Scientist: This site on the archaeal large ribosomal subunit protein uL13 mixes greasy and charged side chains across neighboring strands, a short helix and its loops. How does a small helical binder cover the hydrophobic part while accommodating the arginines, lysine and glutamate around it?

The target sequence is: MVIDAEGKILGRLASFVAKQLLEGKRIAIVNAEKAVITGNPKTILEKYQKRRSIEGKPKPTKGPVQPRAPDRIVWKTIRGMLPMKKAKGREALRRLRVFIGVPPELKKVEVFELPFEYTVENLRPKKQKKEVTVYWLAKSLGWRG

The starting 66-residue minibinder is: DRRRRDALVWLLERYLDELREAGEPASPEEAAARRTRMEAILEAISSLLGMDPEKVERIIRRKAAQ

Predicted structure:
Amino acid sequence: MVIDAEGKILGRLASFVAKQLLEGKRIAIVNAEKAVITGNPKTILEKYQKRRSIEGKPKPTKGPVQPRAPDRIVWKTIRGMLPMKKAKGREALRRLRVFIGVPPELKKVEVFELPFEYTVENLRPKKQKKEVTVYWLAKSLGWRG
Amino acid sequence: DRRRRDALVWLLERYLDELREAGEPASPEEAAARRTRMEAILEAISSLLGMDPEKVERIIRRKAAQ
């Protein structure tokens, strides 16, 4: 199942994907950078910056740079919704792949369209809500892509 | 690169899932939809590998039979 994250609310998208993974579905998420997080941009950024700080020290100079990429942000959000202490949760996560943009070869595979309730468009008629893309968040965290 | 490898692995595992599920009873509509998905997946794998789709399918089916 290929899922387009563009215009989808990250928390709702991640909850749906986690459920599908636990049911045994094999999922590819495309356009991860175009997923949306609702809320105040400053508050969202502060939350993610604090989370990275708490997770520990930077690795030594030979270690890999801490990932800030949009696909990693989405992946970690879904991982946080899986029972990682159990084998079924770990196996479910292995059925997930997350991509920035759309790999050309996946363009021919049928895309599963999430219901309107998963979209940011569902929220706009009722309130002026602030939102950011995962792209904006990744760039704000230091991603150079 | 890692992105291309991840796309290939996902497509291969998806094709194998469809082969396994094809052994289940299905309506004519479900069977046709499965064939269409499998053809699209196979074409995507063949494009990534630079191989003929028929050769790729033979290799996948041979390994699945083992």

Colleague: All the structures and binding effects here come from computation, not from laboratory measurement. At the start, the binder's first helix lies across the target's strands, with W10 against target M1, V2, R26, I27, A28, R97, L106 and V109. Binder R3, D6 and A7 rest on target F99, while binder E13 and D17 form salt bridges with target R26. The second helix meets target E105 and K108.

Scientist: What does V9T do? The binder's V9, in the first helix, only grazes target R97.

Colleague: Predicted binding is essentially unchanged, so the starting design stays. Threonine is shaped much like valine and grazes R97 too, with no new interaction from its hydroxyl.

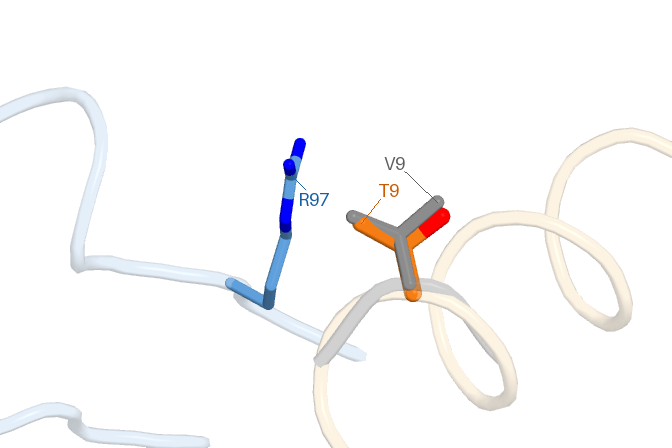
V9T beside target R97, with the old side chain in gray, the new one in orange and target residues in blue. In every panel, a dashed line is a polar contact in that particular model; the text goes by what most predictions agree on, which may be fewer bonds.

Scientist: What about R3Q/D6P/D17V/L48M? Binder R3 lies on target F99, D6 on target R97 and F99, and L48 on target E105, while D17 pairs with target R26.

Colleague: This design is expected to be a weaker binder. It has no reliable pose from which to read contacts. Proline may disturb the first helix, and valine cannot form a salt bridge, but the four effects cannot be separated.

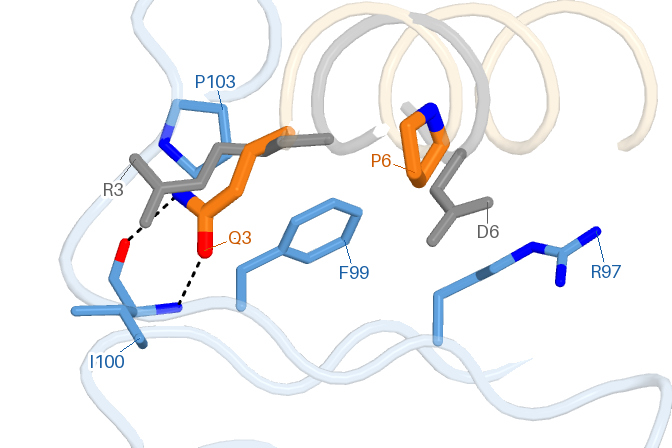
R3Q and D6P with target R97, F99, I100 and P103.

Scientist: And A40G? That alanine in the second helix makes only slight contact with target K108.

Colleague: The modelled interaction gets much weaker, and the binder's placement becomes uncertain. So little contact hardly explains that. Alanine favors a helix more than glycine does, so its methyl may support the binder's own structure here.

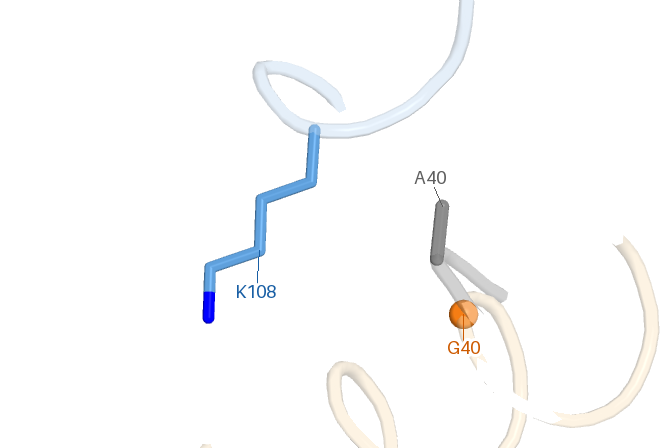
A40G near target K108.

Scientist: In the first helix, E13 lies against target R26 and forms a salt bridge with it. How does E13W fare?

Colleague: It is predicted to weaken binding, and no dependable pose emerges. Tryptophan can stack on arginine, but its rings may be too bulky for this spot.

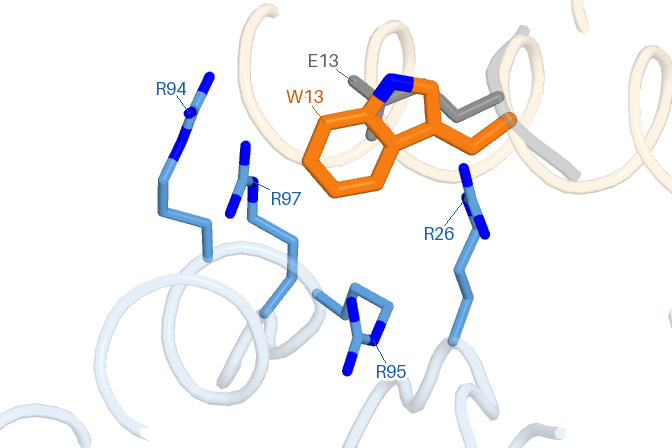
E13W with target R26, R94, R95 and R97.

Scientist: And E13G, replacing that same partner of target R26?

Colleague: That scores above the start and becomes the best design so far. The binder's backbone at G13 now hydrogen bonds to R26. Removing the side chain probably lets the helix approach closely enough for this, while binder D17 can still supply a negative charge.

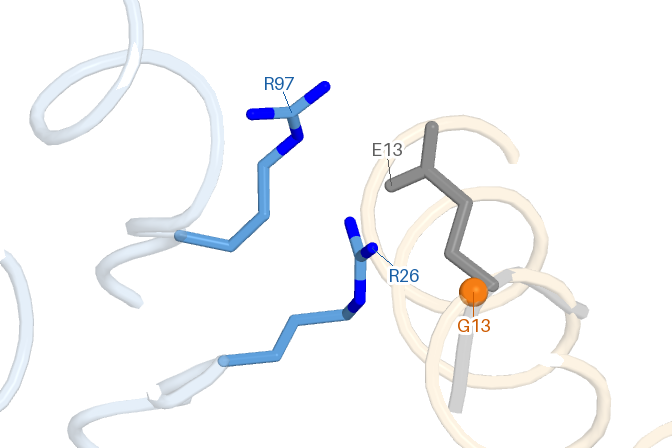
E13G with target R26 and R97.

Scientist: With G13 in place, what about R3I/W10F/R37Y/S47R? R3 now touches target F99 and P103 and hydrogen bonds to the backbone of target I100 and V102. W10 covers its broad patch and hydrogen bonds to the backbone of target I27. In the second helix, R37 brushes target E110 and S47 brushes target E105.

Colleague: The modelled interaction gets weaker. I3 keeps the packing but loses the hydrogen bonds. F10 loses its hydrogen bond too, along with target R97 and V109, although Y37 reaches V109. Binder R14 leaves target R26, and R47 puts a positive charge near target K108. Repulsion and lost hydrogen bonds are plausible costs, but no mutation can be singled out.

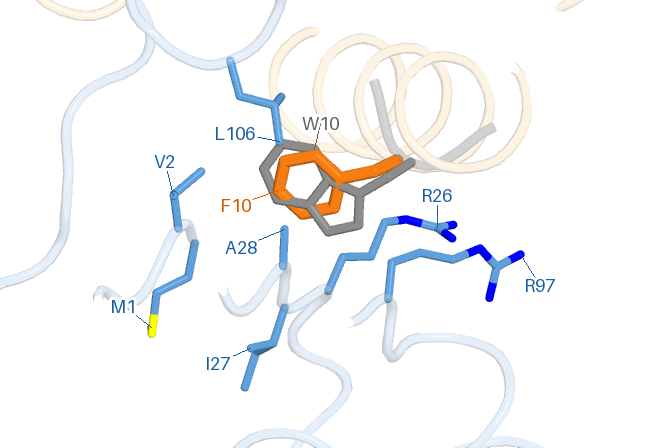
W10F with target M1, V2, R26, I27, A28, R97 and L106.

Scientist: How about A7S/W10F/R14S/R37K? A7 rests on target F99, W10 fills the same patch, R14 lies against target R26, and R37 brushes target E110.

Colleague: This is expected to be a stronger binder, and all four mutations carry forward. S7 keeps the F99 contact and hydrogen bonds to target E105, which binder L11 now touches too. F10 covers a smaller patch of target V2, R26, I27, A28 and L106. S14 hardly reaches R26, and K37 has no lasting contact. Binder R3 loses its bond to target I100, and binder A44 eases off E105.

The serine's hydrogen bond may help, as may removing a positive charge beside R26. Since W10F appears in both a weaker and a stronger predicted binder, its own contribution is unclear.

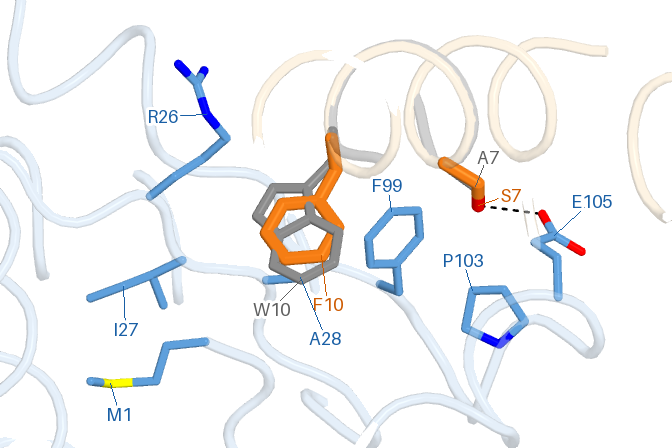
W10F and A7S with target M1, R26, I27, A28, F99, P103 and E105.

Scientist: G13 has its backbone hydrogen bond to target R26. What happens with G13D?

Colleague: It scores below the best design so far. Aspartate packs against R26 and forms a salt bridge, but the backbone bond is gone. With glycine also ahead of glutamate and tryptophan, close approach seems to matter more here than charge pairing.

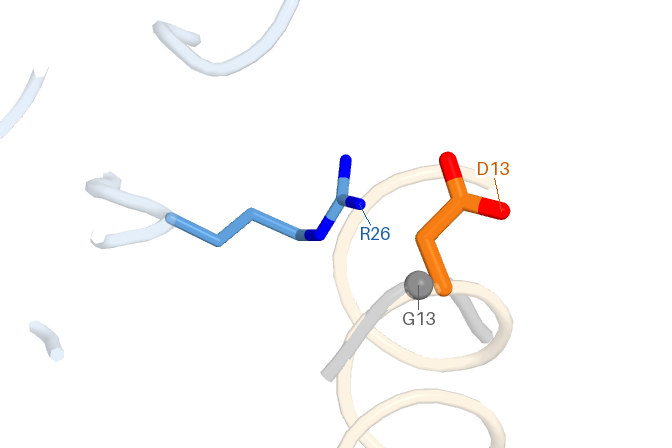
G13D beside target R26.

Scientist: What of R3E/F10W/G13E/S14R? R3 touches target F99 and P103, F10 sits in the hydrophobic patch, G13 bonds to target R26, and S14 skims that arginine.

Colleague: The combination is predicted to weaken binding greatly, leaving no trustworthy pose. It restores three larger starting residues and reverses the charge at position 3, not far from target E105. Crowding and repulsion could both contribute.

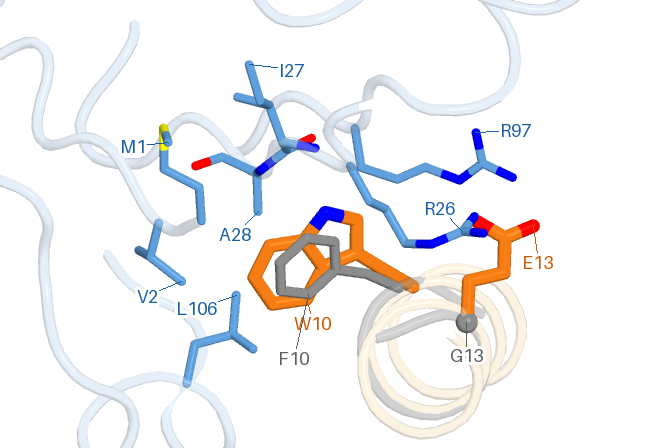
F10W and G13E, laid onto the earlier design's pose, with target M1, V2, R26, I27, A28, R97 and L106.

Scientist: In the second helix, A44 now makes only light contact with target E105. What does A44G do?

Colleague: The modelled interaction gets stronger, making this the best design so far. G44 itself still just skims E105. The gains lie elsewhere: binder R3 forms a salt bridge with E105, and binder A40 packs against target K108. Losing the methyl may let the helices settle more snugly.

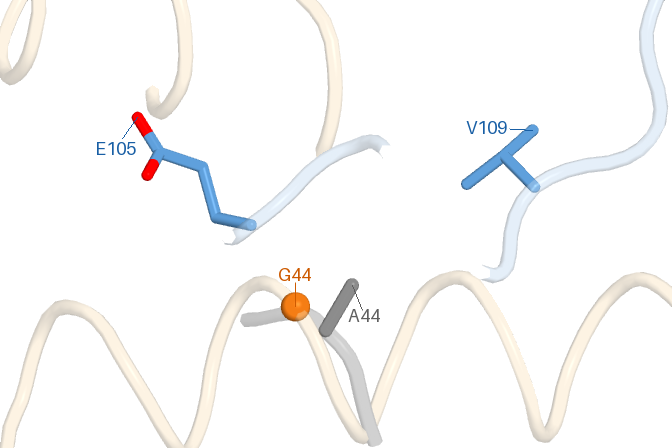
A44G with target E105 and V109.

Scientist: And K37R? The binder's lysine has no persistent partner on the target.

Colleague: It scores about level, so K37 stays. Arginine keeps the charge and only brushes target E110, apparently too little to matter.

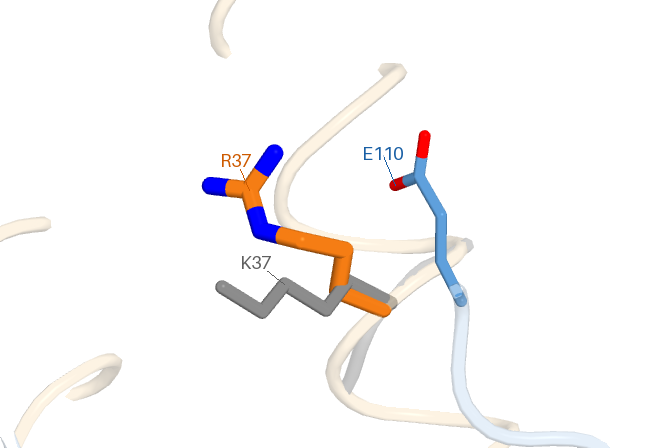
K37R near target E110.

Scientist: What about G44W, where the glycine skims target E105?

Colleague: That is expected to be a far weaker binder. Tryptophan packs against target K108 and V109, and binder R3 regains a bond to the backbone of target I100. However, R3 loses its salt bridge to E105, and binder S7 loses both its E105 hydrogen bond and its contact with target F99. The rings probably wedge the binder out of position, which fits the order here: glycine, then alanine, then tryptophan.

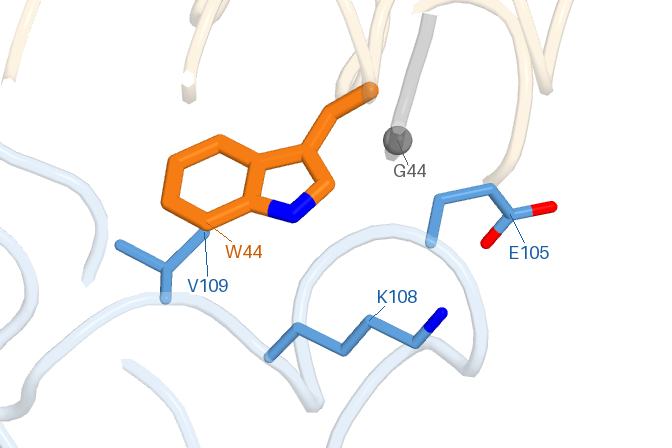
G44W with target E105, K108 and V109.

Scientist: How does S7L/G13L/R20Y/E43L fare? S7 touches target F99 and bonds to target E105, G13 bonds to target R26, R20 has no regular contact, and E43 forms a salt bridge with target K108.

Colleague: It scores far below the best design so far, with no well-defined pose. Leucine cannot supply the polar bonds of S7 or E43, and it adds bulk at position 13. Any of these could be responsible.

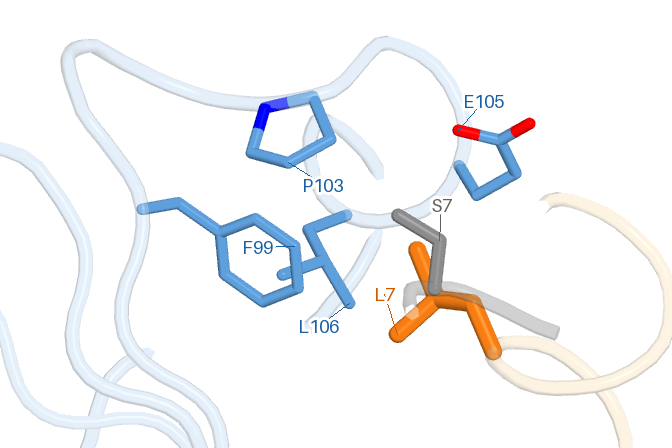
S7L with target F99, P103, E105 and L106.

Scientist: And P28E? That proline in the second helix has no sustained contact with the target.

Colleague: The modelled interaction is about the same, and P28 stays. Glutamate finds no steady partner either, probably because it sits away from the interface.

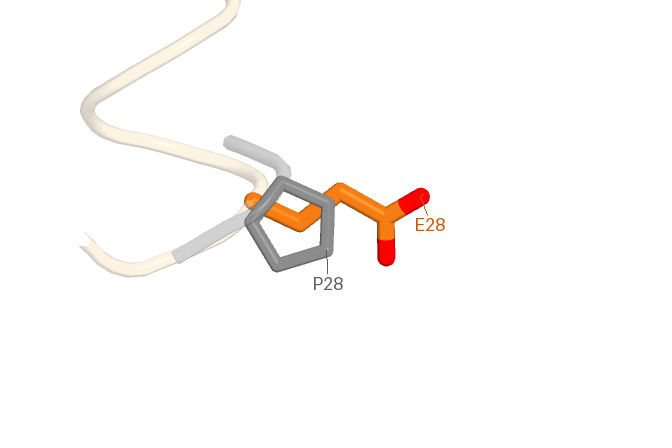
P28E, with no target residue close enough to be drawn.

Scientist: What does V9T do in this background? The valine still grazes target R97.

Colleague: Again, no real change in binding is predicted, and V9 is kept. Threonine makes the same glancing contact, suggesting that either side chain suits this edge.

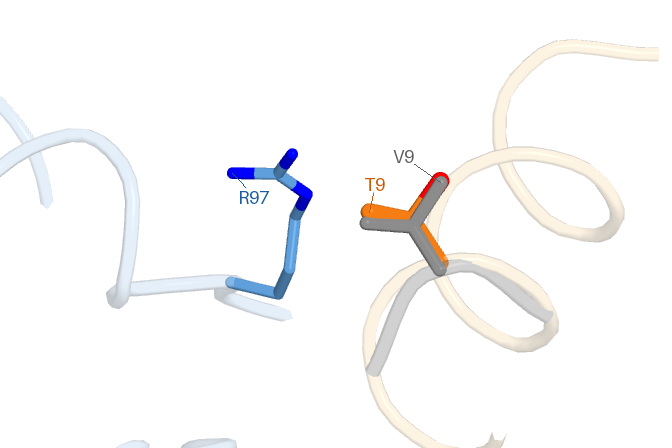
V9T beside target R97.

Scientist: And A33R, at a second-helix alanine with no stable target contact?

Colleague: It is expected to bind about as well, so A33 remains. Even the long arginine finds no lasting partner.

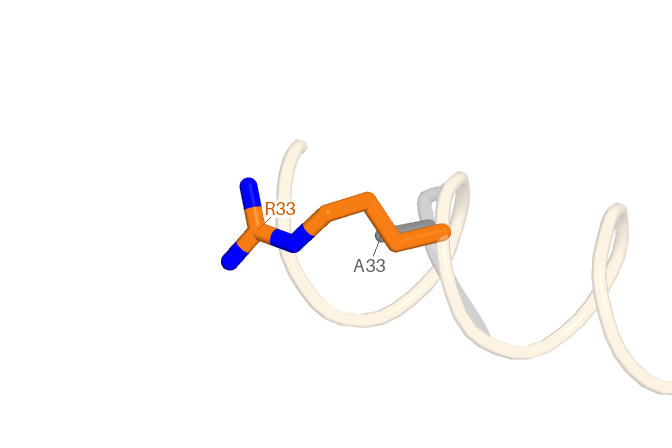
A33R, with no target residue near enough to be shown.

Scientist: Which design comes out best overall?

Colleague: The one carrying A7S/W10F/E13G/R14S/R37K/A44G. It is predicted to bind far more strongly than the start, and its interface is modelled with confidence.

Its sequence is: DRRRRDSLVFLLGSYLDELREAGEPASPEEAAARRTKMEAILEGISSLLGMDPEKVERIIRRKAAQ

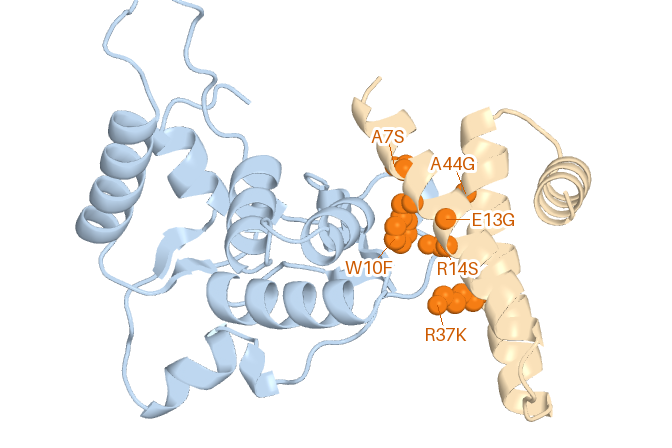
The whole final complex, with the target in pale blue, the binder in pale orange and side chains that differ from the start as orange spheres.

Scientist: So what does this target want from a binder?

Colleague: The predictions favor a hydrophobic center with well-placed polar partners around it. Binder F10 supplies an aromatic ring against target V2, R26, I27, A28 and L106, with binder L11 also on L106. Binder R3, D6 and S7 cover target F99. R3 offers a positive charge and S7 a hydroxyl to target E105, which binder L11 and L48 also touch. Acidic binder residues meet the target's basic ones: D6 with R97, D17 with R26, and E43 with K108. Most of these roles are inferred from contacts and combined mutations.

The single mutations give the clearest advice. The predictions favor glycine at binder positions 13 and 44 and alanine at 40, while 9, 28, 33 and 37 tolerate the substitutions tried. More tentatively, they disfavor extra positive charge beside target R26 or K108 and hydrophobic replacements for the polar partners. Above all, they argue against bulk at 13 and 44, even when it offers a salt bridge or more packing.